A nanobody against 60S ribosomal protein L38

The starting design was a nanobody of 116 residues, modelled against a largely helical face of eukaryotic 60S ribosomal protein L38. Every structure described here, and every gain, loss or lack of change in binding, was computed rather than measured.

Target sequence: MVRPQATFTCMGIMRRQLWGAAASPKKIEEIKKFLLTARRKDAKSVKIKKSGEVTKFKVRCSRYLYTLCVADADKADKLKQSLPPGLHVQEI

Starting design: QLQLVESGGGLVQAGGSMRLSCAASGSSSSNYPGWHRQAPGKQRELVAAIIGLFPIYDDSVKGRFTISRDNTKNTVYLQMNSLKVEDTAVYYCARDKGYYPYDYYWGQGTQVTVSS

This is the structural model for those sequences.
Amino acid sequence: MVRPQATFTCMGIMRRQLWGAAASPKKIEEIKKFLLTARRKDAKSVKIKKSGEVTKFKVRCSRYLYTLCVADADKADKLKQSLPPGLHVQEI
Amino acid sequence: QLQLVESGGGLVQAGGSMRLSCAASGSSSSNYPGWHRQAPGKQRELVAAIIGLFPIYDDSVKGRFTISRDNTKNTVYLQMNSLKVEDTAVYYCARDKGYYPYDYYWGQGTQVTVSS
């Protein structure tokens, strides 16, 4: 009798999809914590997206994608200017 | 090379105020100023910093301490109000070297003592 390959495939797929979903978004509530995260050695890039009145900043680190939502346009502009100079920044 | 000189420390009564200054001389491409403190028997900890355009503070000093800078004098200040005995420490100013954010130029420190 062949071992149920579906069990390993289901567990592998579930772990990867849960890992991907759980590993992608981490919400940060404070600009202080976002700035400290963006200064980490493993921070790779920042994506900035304005959607309505909210600007989202997403910093990609090795393990997680950290997200900060900024409702104040002046604070969002100041945050853009405060990102580490060596970090790749993409506005979308 | 960058040299940092702290001043303004001393003895103050609880509830009082004090302003620390940190004058920088020399050249540096990095300018992320900060203040740290070390109480007896404890590790050095961040008190306040300016990261880009944002001042940040440790929770224990929020609303009481204000970090600021005067770019024309290359000087960073820490205004400390409503001082508590637990604020007693050696205060160090710091400037980020621009690589790895945990690598700083340090001053020699200034003692702040808050008496009851």

Residues are numbered sequentially along each chain, not by an antibody scheme. In the binder's CDR2 loop, Phe54 lay among target Ile31, Leu35, Lys78, Leu79 and Ser82, and Ile51 rested on target Leu35 and Arg39. Binder Leu53 touched target Lys78 and Gln81 and made a backbone hydrogen bond to Ser82, while binder Ile56 and Tyr57 met target Lys32. Tyr32 of CDR1 and Asp96 and Pro101 of CDR3 gathered around target Arg39, and binder Tyr100 leaned on target Lys41. This design was the first baseline.

1. Binder Gly52, which grazed target Ser82, was changed to Asp, and Tyr100, on target Lys41, to Ile. With these edits, predicted binding came out far weaker than for the baseline. No reliable pose emerged, so the loss could not be traced to either edit.

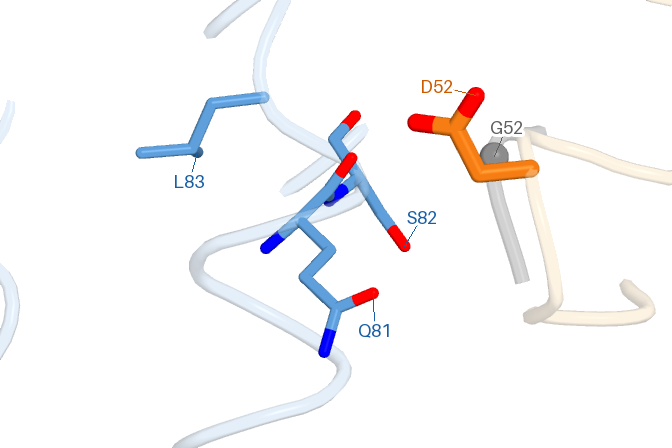
Gly52 to Asp, laid onto the earlier pose near target Gln81, Ser82 and Leu83, with the old residue gray, the new orange and the target blue. The close-ups each come from a single predicted structure, whose polar contacts are dashed; the description keeps to bonds found in a majority of the models.

2. Phe54 to Leu replaced the binder ring that lay among target Ile31, Leu35, Lys78, Leu79 and Ser82. This variant's computed binding was far weaker than the baseline's, and its placement was uncertain. Leucine is also hydrophobic, so the site probably needed the size or flat face of the ring.

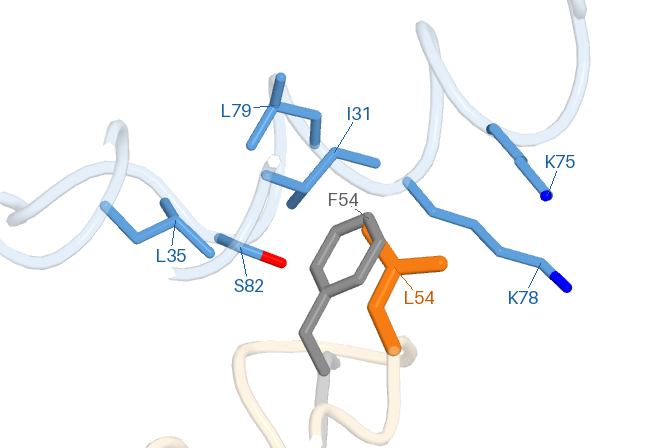
Phe54 to Leu, among target Ile31, Leu35, Lys78, Leu79 and Ser82.

3. Gly52 to Ser put a small side chain where the binder had just brushed target Ser82. Modelled with the target, the variant seemed a far weaker binder and had no dependable pose. There may have been little room here, or the loop may have needed a backbone shape that glycine adopts most easily.

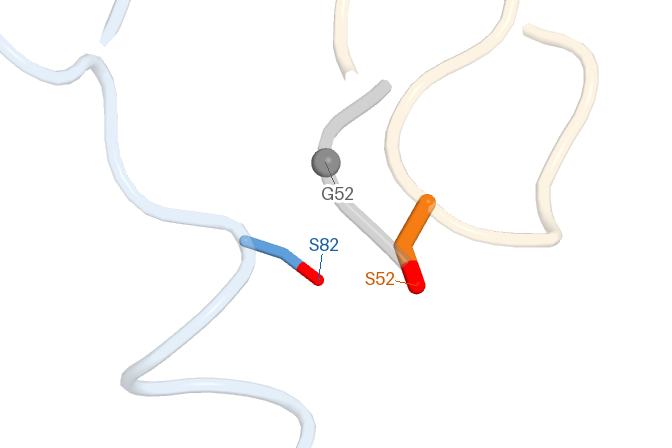
Gly52 to Ser, beside target Ser82.

4. Binder Gly52, at the edge of target Ser82, was changed to Ile, and Asp96, salt-bridged to target Arg39, to Ser. What the pair produced was much weaker predicted binding. The complex could not be modelled with confidence. Added bulk and lost charge were both plausible causes.

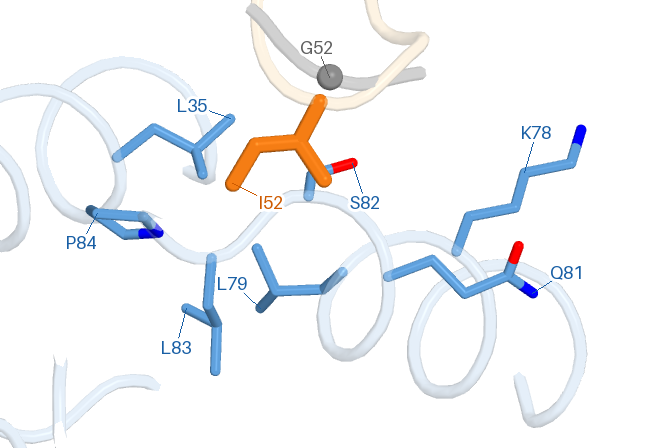
Gly52 to Ile, laid onto the earlier pose near target Leu35, Gln81 and Ser82.

5. Phe54 to Lys altered the binder residue lying against target Ile31, Leu35 and Leu79, and Asp58 to Phe altered one that skimmed target Lys32. The edits amounted to a large downgrade in predicted binding, with no settled pose. Burying a charge among hydrophobic residues was a likely cost, although neither edit was isolated.

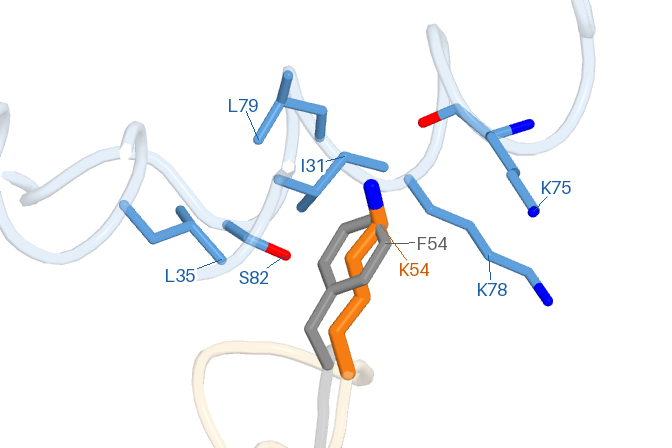
Phe54 to Lys, laid onto the earlier pose among target Ile31, Leu35 and Leu79.

6. Ile51 to Glu changed the binder side chain resting on target Leu35 and Arg39. With this edit, computed binding came out far below the baseline, and the pose was unresolved. Glutamate can pair with arginine, but nonpolar contact with the leucine and the arginine's stem apparently mattered more.

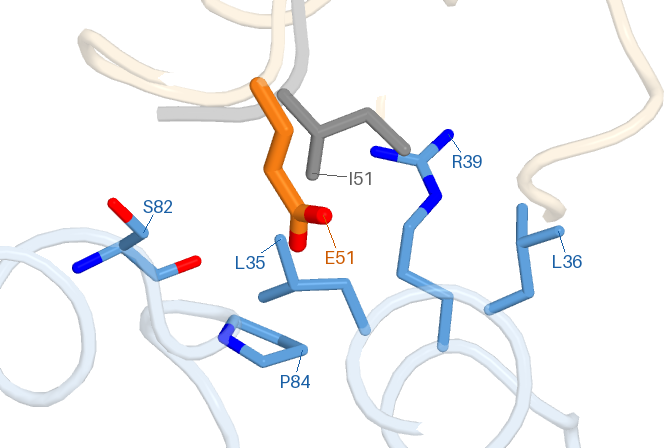
Ile51 to Glu, laid onto the earlier pose near target Leu35, Leu36 and Arg39.

7. Gly52 to Met placed a long, flexible side chain at the binder's slight contact with target Ser82. This variant was predicted to bind far more weakly than the baseline and could not be placed reliably. Since serine had fared similarly, the difficulty seemed to be the loss of glycine itself.

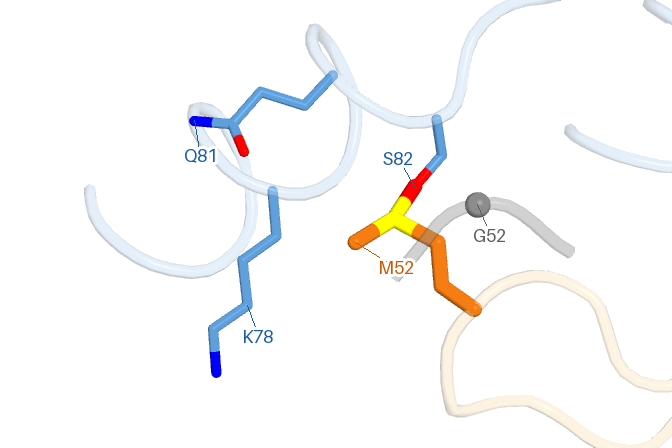
Gly52 to Met, near target Lys78, Gln81 and Ser82.

8. Binder Ile51, on target Leu35 and Arg39, was changed to Tyr, and Asp96, paired with that arginine, to Lys. The modelled variant appeared a much weaker binder, with no trustworthy pose. The ring may have crowded the helix, and the lysine may have repelled the arginine.

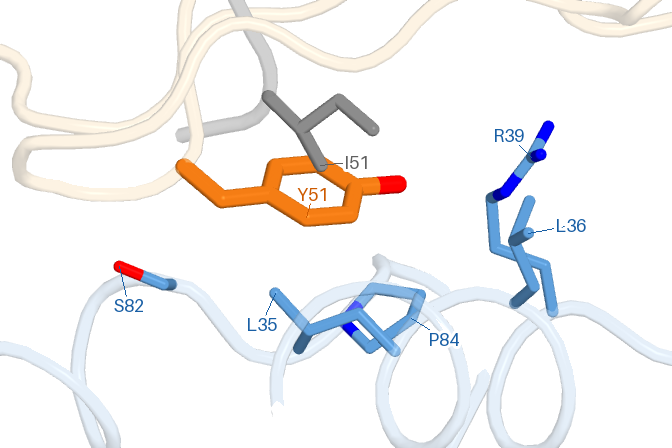
Ile51 to Tyr, near target Leu35, Leu36 and Arg39.

9. Tyr32 to Gln and Ile51 to Glu replaced binder residues that both lay against target Arg39, the isoleucine also reaching Leu35. What they produced was far weaker computed binding, without a clear pose. The glutamate had done as much alone, so little could be learned about the glutamine.

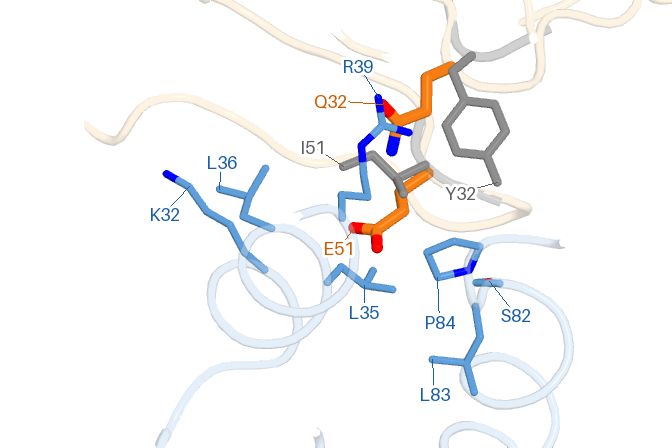
Ile51 to Glu and Tyr32 to Gln, laid onto the earlier pose near target Leu35, Arg39 and Pro84.

10. Tyr100 to Asp removed the binder ring that leaned on target Lys41. The edit was about neutral for predicted binding and was not kept. The aspartate found no lasting partner, and binder Asp96 and Pro101 let go of target Arg39. Meanwhile binder Asp59 formed a salt bridge with target Lys32, and binder Tyr102 lay against target Arg40 and hydrogen-bonded to its backbone. These gains may have offset the losses.

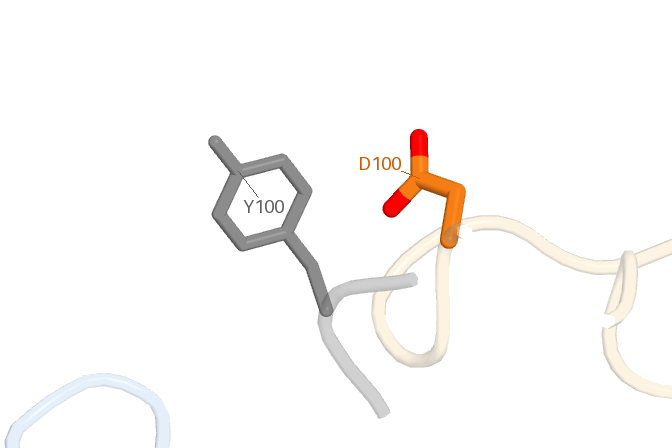
Tyr100 to Asp, with the old binder laid onto the new pose and no target residue close enough to draw.

11. Pro55 to Ile and Tyr104 to Gln changed binder residues that had no consistent contact with the target. With these edits, predicted binding came out far stronger, and the design became the baseline. Ile55 still made no steady contact, and Gln104 only brushed target Arg39. Elsewhere, binder Asp59 gained a salt bridge to target Lys32, and binder Tyr99 and Pro101 settled on target Pro85 and Pro84 respectively, while binder Tyr100 left target Lys41. The benefit was probably indirect, through loop shape, and could not be assigned to either edit.

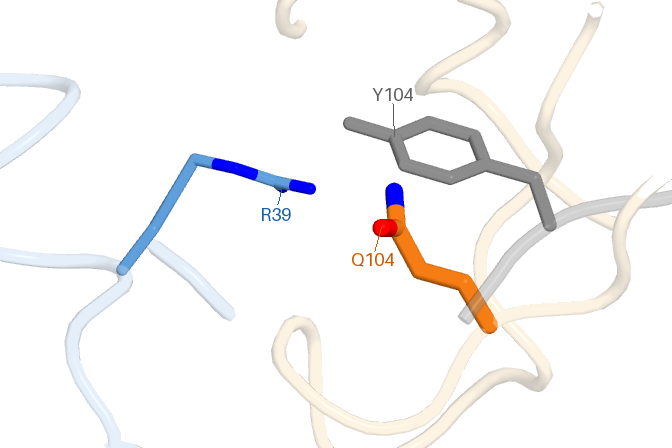
Tyr104 to Gln, near target Arg39.

12. Pro33 to Val changed a CDR1 residue with no steady hold on the target. This variant's computed binding was stronger than the baseline's, and it became the baseline in turn. The valine made no regular contact either, but nearby binder Asn31 now reached target Pro85. Releasing proline's constraint on the backbone may have let the loop adjust.

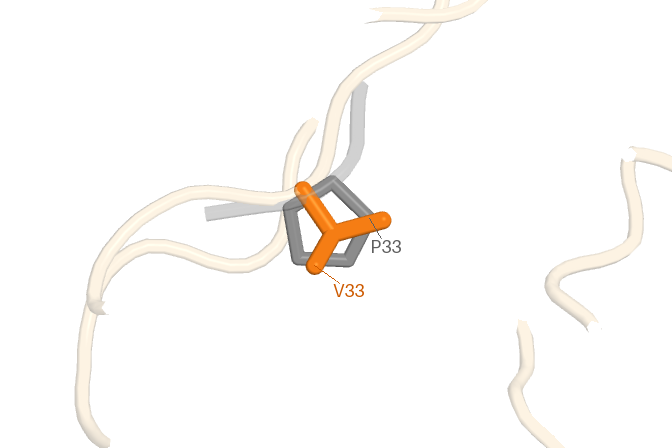
Pro33 to Val, with no target residue close enough to draw.

13. Binder Leu53, against target Lys78 and Gln81, was changed to Tyr, and Tyr99, against target Gly86, to Gln. Modelled with the target, the variant seemed no different as a binder, and the baseline stood. Tyr53 kept the old contacts and added a hydrogen bond to target Gln81, while Gln99 rested on target Pro85. Binder Asn31 traded that proline for the backbone of target Leu83, and binder Tyr102 met target Arg40. Both edited positions retained their backbone hydrogen bonds, to target Ser82 and Gly86, which perhaps explained their tolerance.

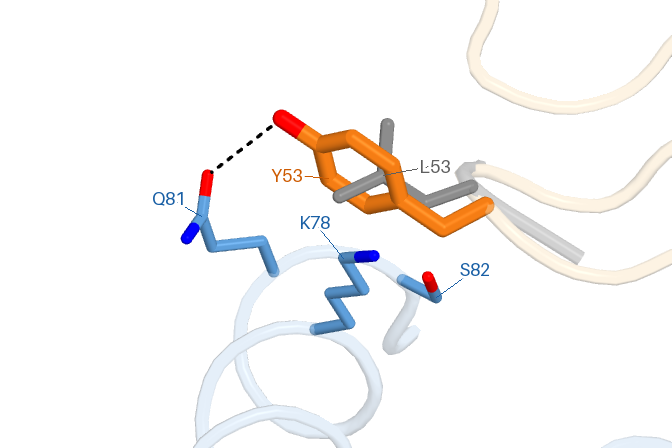
Leu53 to Tyr, beside target Lys78, Gln81 and Ser82.

14. Tyr32 to Arg and Asp96 to Asn replaced the binder's ring and acid at target Arg39. What they produced was much weaker predicted binding, with no reliable placement. Adding a positive charge beside the target arginine while removing its counter-charge was probably unfavorable.

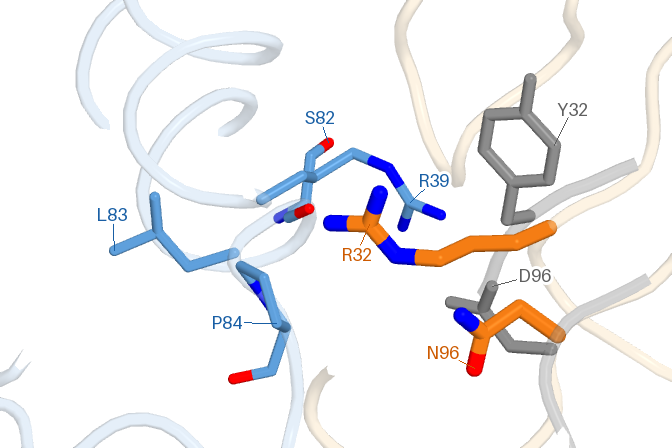
Tyr32 to Arg and Asp96 to Asn, laid onto the earlier pose near target Arg39 and Pro84.

15. Binder Asp96, salt-bridged to target Arg39, was changed to Asn, and Pro101, on target Arg39 and Pro84, to Asp. The pair was a large downgrade to computed binding. Asn96 held the arginine by a hydrogen bond only, and Asp101 had no stable contact. Binder Tyr100 and Tyr102 moved onto the target loop from Pro84 to Gly86, while binder Asn31 and Tyr102 lost target Pro85 and Lys41 respectively. The new contacts apparently did not repay the loss of the salt bridge and proline packing, whose separate costs remained unknown.

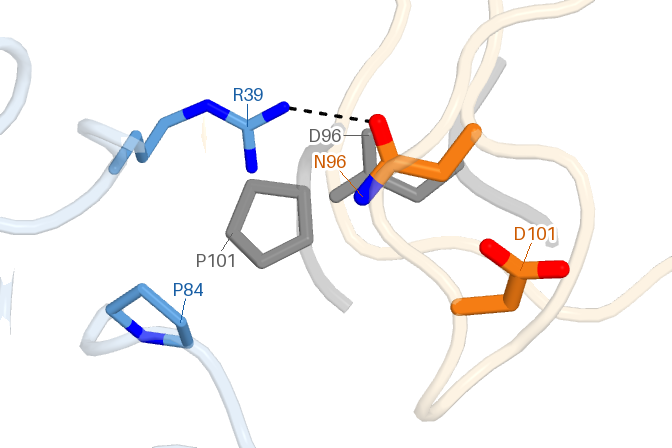
Asp96 to Asn and Pro101 to Asp, near target Arg39 and Pro84.

16. Binder Phe54, among target Ile31, Leu35 and Leu79, was changed to Lys, and Asp58, in glancing contact with target Lys32, to Trp. With these edits, predicted binding came out far weaker, and no firm pose was found. As in design 5, exchanging the ring for a charge was the likely cause, though the second edit may have contributed.

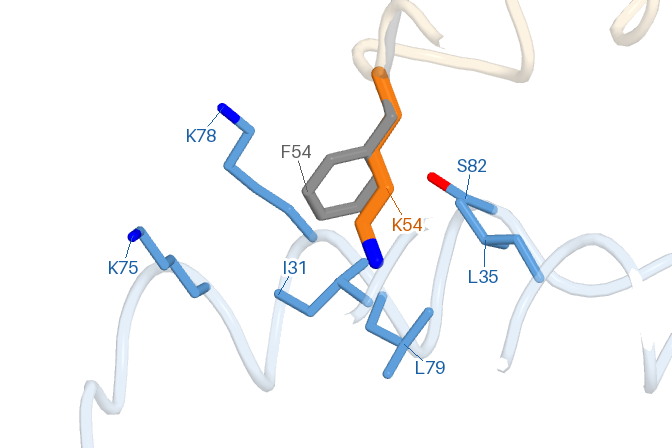
Phe54 to Lys, laid onto the earlier pose among target Ile31, Leu35, Lys78 and Leu79.

17. Binder Ile51, on target Leu35 and Arg39, was changed to Val, and Gly52, just reaching target Ser82, to Tyr. This variant's computed binding was far weaker than the baseline's. Val51 kept only the leucine contact, and Tyr52 lay on target Gln81 and Ser82. Binder Asn31 lost target Pro85, and binder Lys62 came near the like charge of target Lys32. Accommodating the tyrosine may have shifted the binder, although the shorter valine could also have mattered.

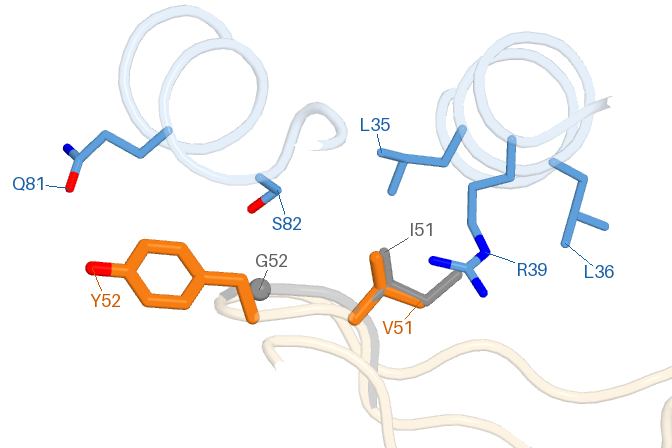
Ile51 to Val and Gly52 to Tyr, near target Leu35, Arg39, Gln81 and Ser82.

The best overall was design 12, which carried Pro33 to Val, Pro55 to Ile and Tyr104 to Gln. It had a confidently modelled interface and was predicted to bind far more strongly than the starting design.

Final design: QLQLVESGGGLVQAGGSMRLSCAASGSSSSNYVGWHRQAPGKQRELVAAIIGLFIIYDDSVKGRFTISRDNTKNTVYLQMNSLKVEDTAVYYCARDKGYYPYDQYWGQGTQVTVSS

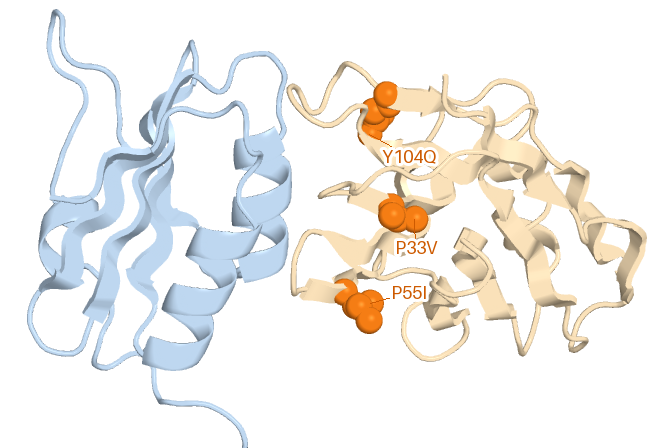
The final complex, with the target pale blue, the binder pale orange and the side chains that differ from the start as orange spheres.

Against this target, the predictions favored a hydrophobic CDR2 on the helices: an aromatic ring at binder position 54, isoleucine at 51 and glycine at 52. Around target Arg39 they favored keeping the binder's acidic Asp96 and the rings of Tyr32 and Pro101, although these were edited only in pairs. At the rim, binder Ile56, Tyr57 and Asp59 engaged target Lys32, while binder Asn31, Tyr99 and Pro101 covered the target loop from Pro84 to Gly86. Binder positions 53, 99 and 100 tolerated some change.

The predictions argued against any side chain at binder position 52, a smaller or charged residue at 54, an acid at 51, and positive charge near target Arg39. The computed gains came from loop positions with little or no target contact, where edits left the central contacts intact and appeared to bring neighboring residues onto the target.